Side-chain requirements for a minibinder against ribosomal protein L7AE

The target is LSU ribosomal protein L7AE from Oenococcus, or possibly one domain of it: MAKRAGFLVSGQTVVERAIRKQKISMVIIANDASENTKKDFEDLIRERITIVNQFSSTEISQAIGQTRKILGISDPGITKQIKELLKEVTL

The starting design is a 65-residue minibinder: MSLMDRIVDIIIEEGNSPYGKEVRRLLEKVIKKYPDESRAIRAMILNIYNDDPEKAVEELKRLAQ

The two are predicted to dock like this:
Amino acid sequence: MAKRAGFLVSGQTVVERAIRKQKISMVIIANDASENTKKDFEDLIRERITIVNQFSSTEISQAIGQTRKILGISDPGITKQIKELLKEVTL
Amino acid sequence: MSLMDRIVDIIIEEGNSPYGKEVRRLLEKVIKKYPDESRAIRAMILNIYNDDPEKAVEELKRLAQ
Repeated sequence: MAKRAGFLVSGQTVVERAIRKQKISMVIIANDASENTKKDFEDLIRERITIVNQFSSTEISQAIGQTRKILGISDPGITKQIKELLKEVTL
Repeated sequence: MSLMDRIVDIIIEEGNSPYGKEVRRLLEKVIKKYPDESRAIRAMILNIYNDDPEKAVEELKRLAQ
């Protein structure tokens, strides 16, 4: 039985693994993540992956109901819609 | 409603599942019924939906009653 929508992954290790498998189109990194964490993702991410760094770990965690600093989005359509939203509000 | 909550709504609605629009519509109905719990309900449904979209629809229908 196919049970997974699978468009959201969370946690640094899981997201890093998904990036290496070329399954990620967007990474949301908490703005209060350590500089080492941010550098690890910058070194891992080359191109074709959008980085969003404007949310605190509290904002991320409250929205998804789990304590997390890193989210990965694996669907380009979802990524496009999020980018449009963020572009609209940051004008 | 926070910007992160709006992002969660996009994930739910635009997911590669035939249930995304139904889940989003039911979620709005349930949240109107229980406005003080909207963030908790949204987060719960996101987690169920990411694993089992049909179960998310079933849970929302129960809550909407």

The target site combines a largely hydrophobic surface, including F55, I60, A63, I64, I73, I82 and L85, with the segment from R4 to L8 and the polar side chains Q62, Q66 and Q81. The binder meets it mainly through helices 1 and 3. All structures and shifts in binding described here are computed, and none has been confirmed by measurement. Each step alters the best design so far, called the parent sequence.

The first step combines I10->T, I11->L and E14->T in helix 1, and predicted engagement with the target intensifies. Where I11 touches only target I73, leucine also reaches F7, L8 and I78. T10 keeps target Q81 but gives up I82 and L85, position 14 trades target Q81 for I78, and binder R6 gains a salt bridge to target E88. Leucine, branching farther from the backbone, may fit this surface better, although its contribution is not isolated. All three changes are carried forward.

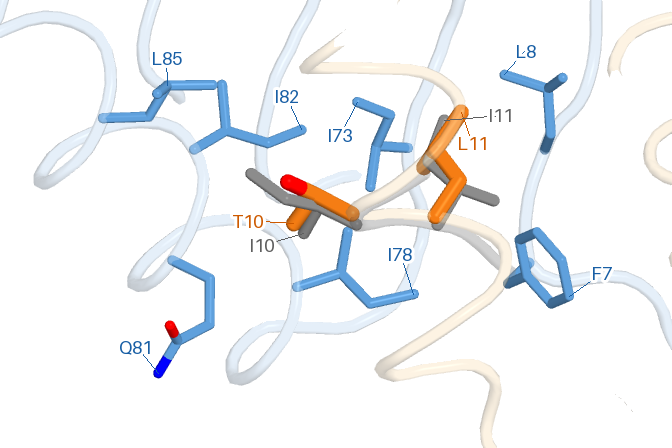
I11->L and I10->T near target F7, L8, I73 and Q81, with old side chains gray, new ones orange and target residues blue. Each close-up shows one of several predicted models, with close polar atoms joined by dashes; the text follows the consensus of the predictions, so the two can differ.

With N16->W and K32->E in place, the target is predicted to be engaged better than by the parent sequence. N16, in the loop after helix 1, only grazes target F7 and D75, whereas tryptophan lies against G6 and F7. Binder position 32, in helix 2, makes no lasting contact in either form. The broad indole ring is therefore the likelier source of the gain, which comes even as binder L11 and T14 lose target I78. Both changes are kept.

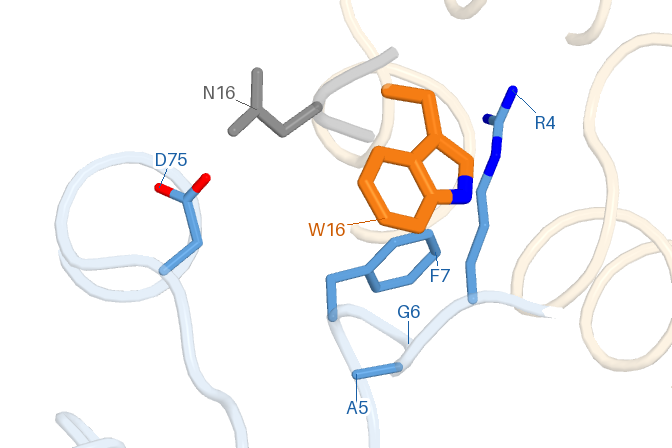
N16->W beside target G6, F7 and D75.

For L3->F with N50->Q, the expectation is a large loss in affinity. In helix 1, phenylalanine retains target F55 and V89 but loses L85 and L86. In helix 3, N50 rests against target G6, F7 and L8 and hydrogen-bonds to the backbone of the latter two, while glutamine merely brushes this segment. One extra methylene plausibly carries the amide past its partners, though either change could be costly. Neither is retained.

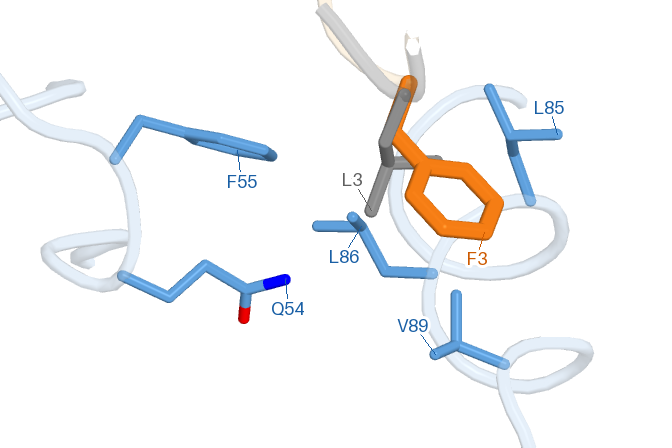
L3->F among target F55, L85, L86 and V89.

The variant carrying P18->E and E59->I shows stronger modelled engagement. Neither binder position, one in a loop and the other in helix 4, holds a contact with the target before or after. Binder W16 newly touches target R4, but the contacts do not clearly explain the improvement. Both changes enter the parent sequence.

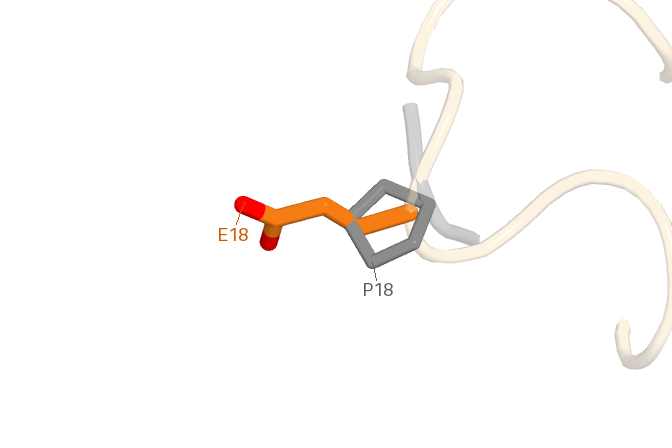
P18->E, with no target residue near enough to be drawn.

With G15->S and W16->D, predicted binding is far worse than that of the parent sequence. Serine, at the end of helix 1, makes firmer contact with target F7 than glycine does, but aspartate loses all of the tryptophan's packing on target R4, G6 and F7. A short, charged side chain is probably a poor substitute for a ring covering this loop. The pair is discarded.

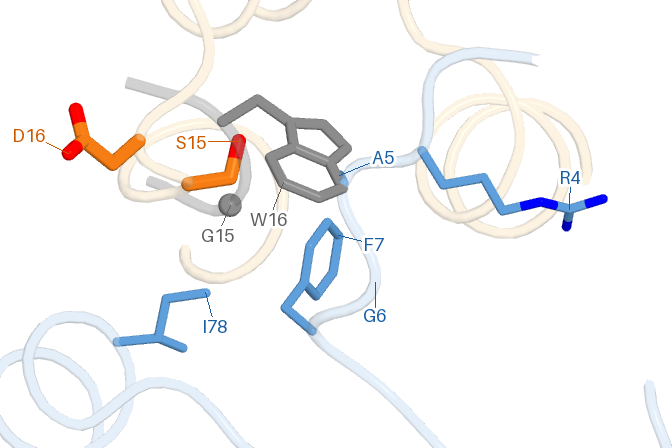
W16->D and G15->S near target R4, G6, F7 and I78.

The single change V57->I gives an expected gain in affinity. This helix 4 position has no sustained contact with the target as either residue. The added methylene might improve packing within the binder, but the interface offers no explanation. The change is carried forward.

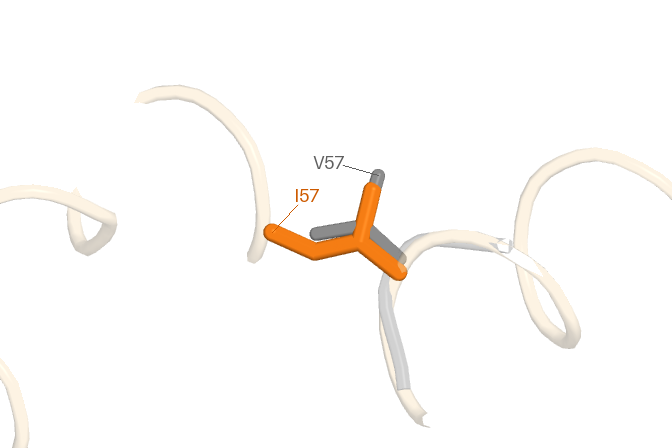
V57->I, with no target residue within drawing range.

When T10->L, L11->I and N50->P are combined, computed engagement fades sharply. L10 regains target I82 and L85, but I11 loses target F7, and P50 is left with only a glancing contact to target R4. Proline has no amide to bond with the target backbone and can distort a helix. Binder W16 and L46 also lose target F7, suggesting that the grip on this whole loop loosens. The parent sequence stands.

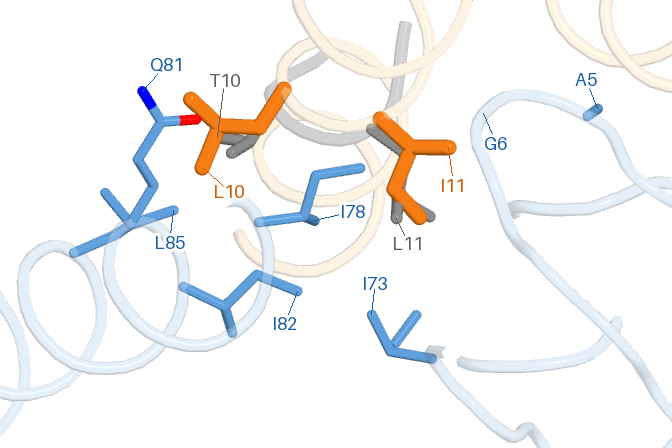
L11->I and T10->L near target I73, Q81, I82 and L85.

With V8->A alone, the target is predicted to be engaged less well than by the parent sequence. This helix 1 valine sits against target A63, which alanine scarcely reaches. Removing two methyl groups probably leaves a small hydrophobic space underfilled, and valine is retained.

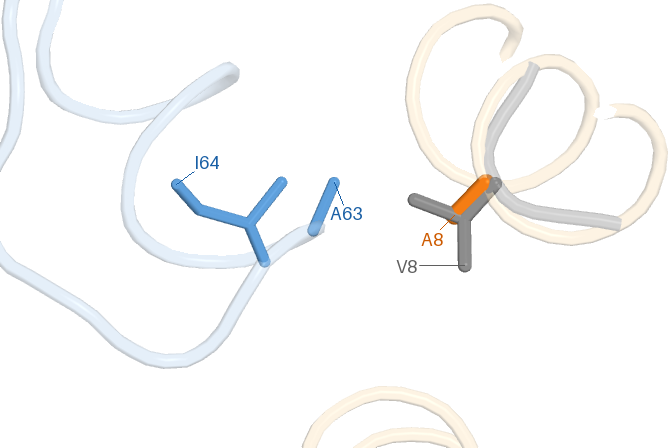
V8->A opposite target A63 and I64.

The prediction for R39->A with A43->I, both in helix 3, is a large drop in affinity. R39 lies along target Q62 and hydrogen-bonds to it, and alanine does neither. Isoleucine at position 43 keeps target I64 and adds G65, but its bulk may hold the helix away from a surface that alanine lets it approach. The two effects cannot be separated, and neither change is kept.

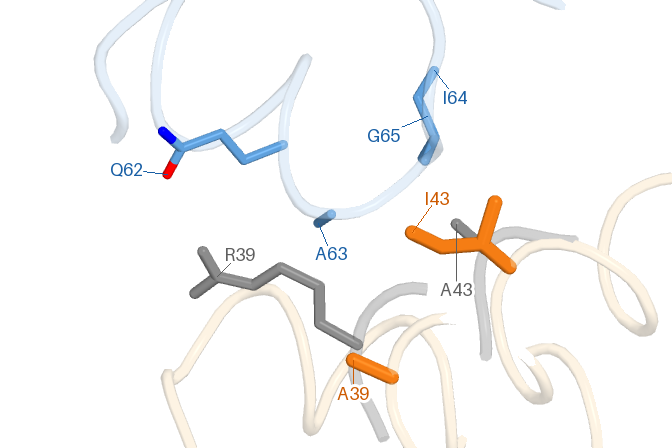
A43->I and R39->A along target Q62, A63, I64 and G65.

Modelled engagement of the variant with W16->D and N50->E falls steeply. Aspartate again forfeits the tryptophan's contacts with target G6 and F7. E50 still touches target F7 and L8, but the backbone hydrogen bonds disappear, and binder L46 loses target L8. Glutamate is longer than asparagine and its carboxylate cannot donate a hydrogen bond, which may compound the loss of the ring. Both changes are dropped.

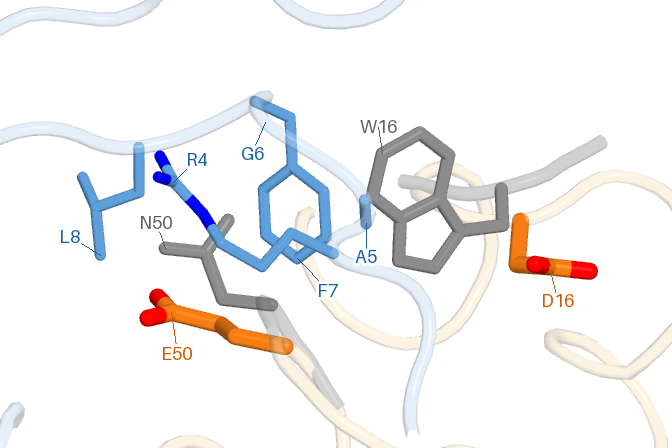
N50->E and W16->D beside the target segment from R4 to L8.

With M4->V, D5->M and G15->L in helix 1, expected binding is far poorer than for the parent sequence. The variant cannot be placed reliably on the target, so its contacts are unknown. Beforehand, M4 spans target F55, E59, I60 and A63, while binder D5 and G15 make only marginal contact. Valine may lack methionine's flexible reach, though the other changes could also contribute. None is adopted.

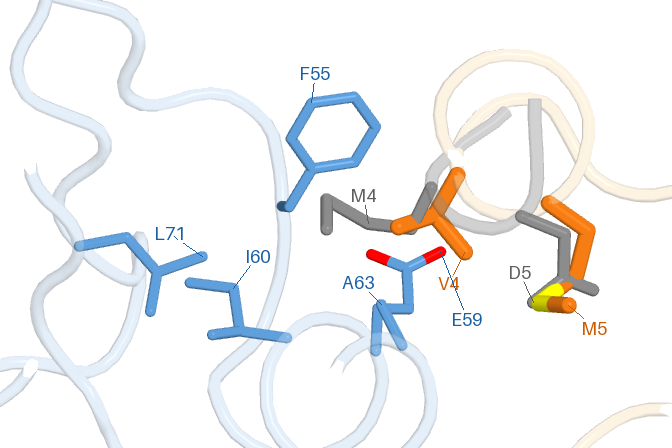
M4->V and D5->M near target F55, E59, I60 and A63.

Together, R39->Q, A43->L and L46->V bring a large predicted loss in affinity. No dependable bound arrangement emerges. In the parent sequence these helix 3 residues form a strip, with R39 on target Q62, A43 on target I64, and L46 on target F7, L8 and I64. Enlarging its middle while shortening both ends may spoil the match in shape. The variant is set aside.

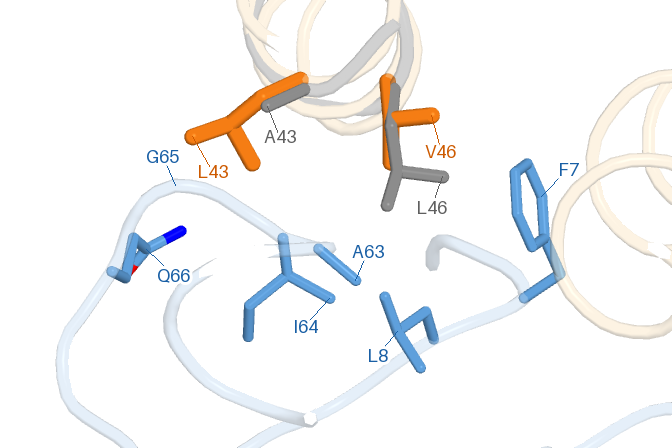
A43->L and L46->V, laid onto the earlier design's pose, near target F7, L8 and I64.

Computed engagement weakens for the variant bearing T14->L, W16->N and E37->D. Leucine settles against target I78 and Q81, which threonine only skims, but N16 loses target G6 and F7, and binder T10 loses target Q81. Binder loop position 37 has no stable contact either way. Added packing from helix 1 apparently does not make up for the missing tryptophan, and the parent sequence is unchanged.

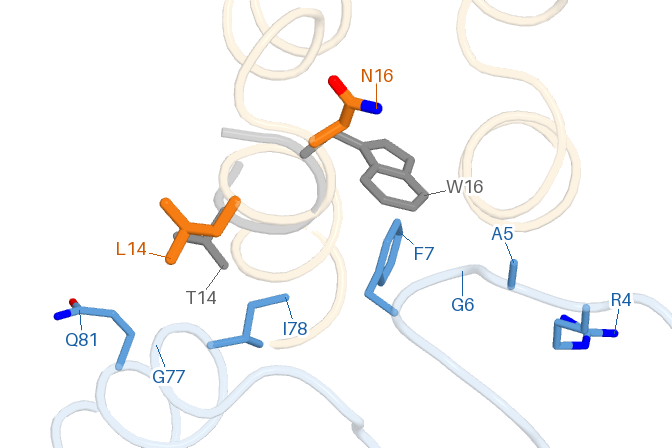
T14->L and W16->N near target G6, F7, I78 and Q81.

With R39->I and L46->F in helix 3, the target is predicted to be engaged far less well. The geometry of the complex becomes uncertain. Isoleucine cannot reproduce the arginine's hydrogen bond to target Q62, and a rigid phenyl ring may not fit where leucine lies among target F7, L8 and I64. Neither change is carried forward.

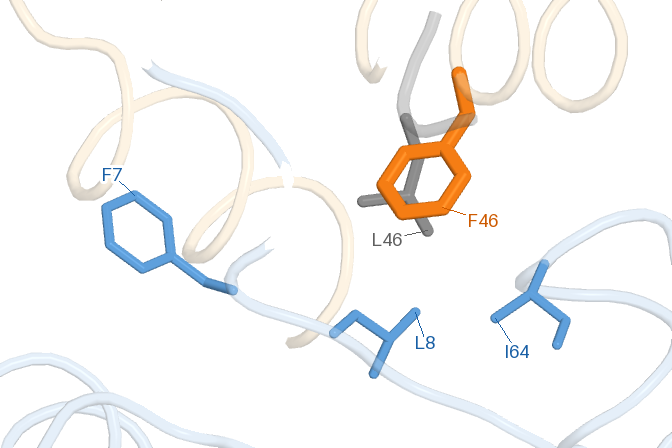
L46->F among target F7, L8 and I64.

For M4->I with R6->F in helix 1, the calculation indicates much lower affinity. It yields no trustworthy placement of the binder. Isoleucine, like valine, branches next to the backbone and may be unable to follow methionine toward target F55 and I60. Phenylalanine meanwhile replaces a flexible, charged residue that rests on target L85, so the cause remains ambiguous. The pair is rejected.

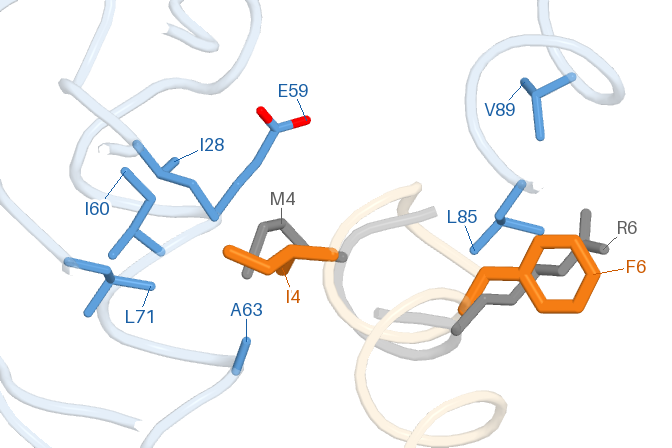
M4->I and R6->F near target E59, I60, A63 and L85.

The V8->L variant's modelled engagement declines greatly. Leucine still touches target A63, but binder M4 loses target E59, binder L11 loses target L8, and binder L46 loses target I64. A salt bridge from binder R6 to target E88 does not compensate. The larger side chain seems to wedge the surfaces apart, which, alongside the alanine result, suggests a space sized for valine. V8 stays.

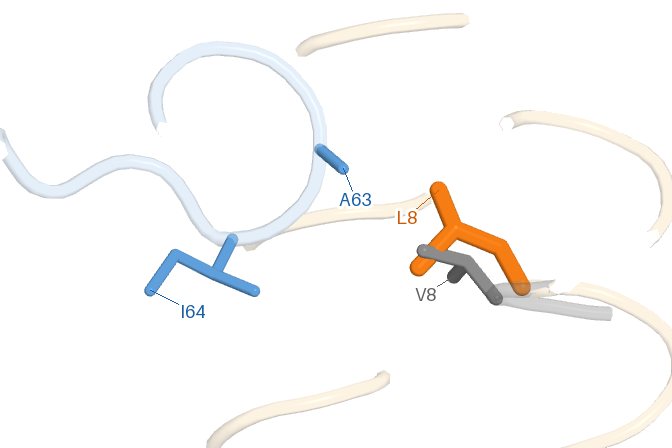
V8->L opposite target A63 and I64.

With R6->L and L46->E, predicted binding falls far below that of the parent sequence. The binder has no well-defined position on the target. Leucine replaces the helix 1 arginine next to target L85, while glutamate in helix 3 would bring a charge among target F7, L8 and I64. Stripping water from a carboxylate in such nonpolar surroundings is a plausible penalty, though it is not tested alone. Neither change is kept.

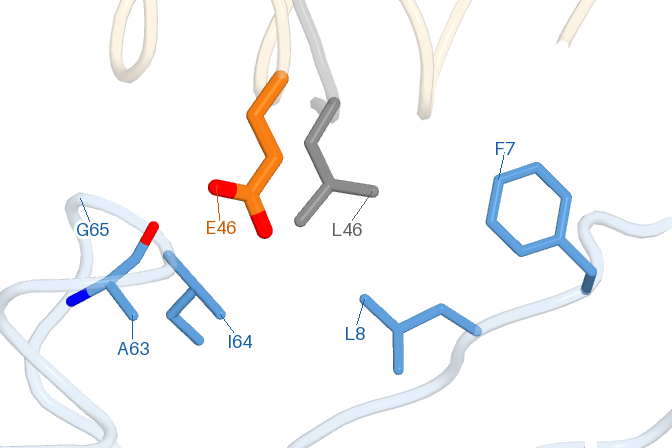
L46->E, laid onto the earlier design's pose, near target F7, L8 and I64.

The expected result of I7->K with D52->Y is a severe loss in affinity. The new contacts cannot be modelled with confidence. I7, in helix 1, lies against target F55 and I82, whereas binder loop residue D52 has no persistent contact. A lysine charge on that hydrophobic patch is thus the likelier cause, and the variant is discarded.

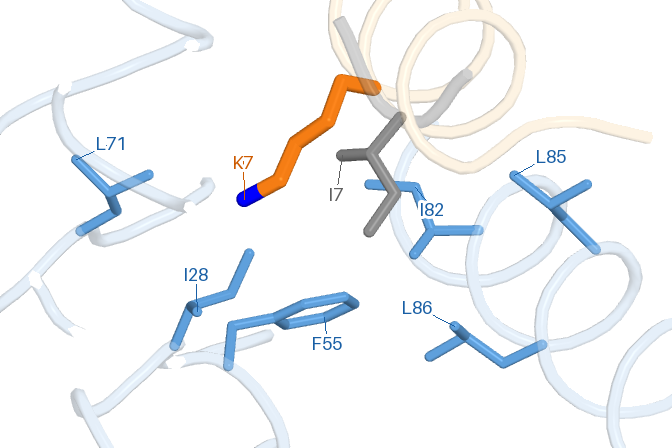
I7->K, laid onto the earlier design's pose, near target F55, I82 and L85.

The best design overall carries I10->T, I11->L, E14->T, N16->W, P18->E, K32->E, V57->I and E59->I. Its interface is modelled with confidence, and it is predicted to bind far better than the starting design: MSLMDRIVDTLIETGWSEYGKEVRRLLEKVIEKYPDESRAIRAMILNIYNDDPEKAIEILKRLAQ

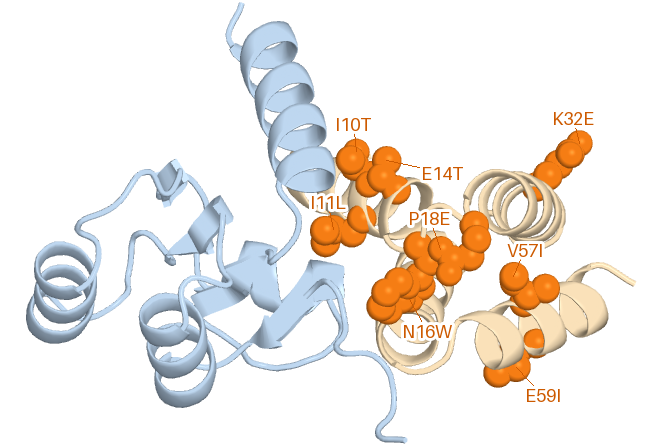
The final complex, with the target pale blue, the binder pale orange and side chains that differ from the start as orange spheres.

The predictions favor a binder whose helix 1 presents L3, M4, I7 and L11 as a hydrophobic face to target F55, I60, I73, I82 and L85. Binder position 8 does best with valine against target A63, with alanine worse and leucine much worse. Around target F7, the favored arrangement is a large aromatic residue at binder position 16, leucine at 46, Y49 alongside, and asparagine at 50 bonding to the target backbone. Helix 3 completes the interface with a small A43 against target I64 and hydrogen bonds from R39 to target Q62 and from N47 to target Q66 and the I64 backbone. Changes outside the interface, such as V57->I, can also help.

The predictions disfavor charges at binder positions 7 and 46, short polar residues at 16, beta-branched residues at 4, added bulk at 3, 43 or 46, and replacement of R39 or N50. These cautions come from combined changes, so they are less certain than the size preference at position 8.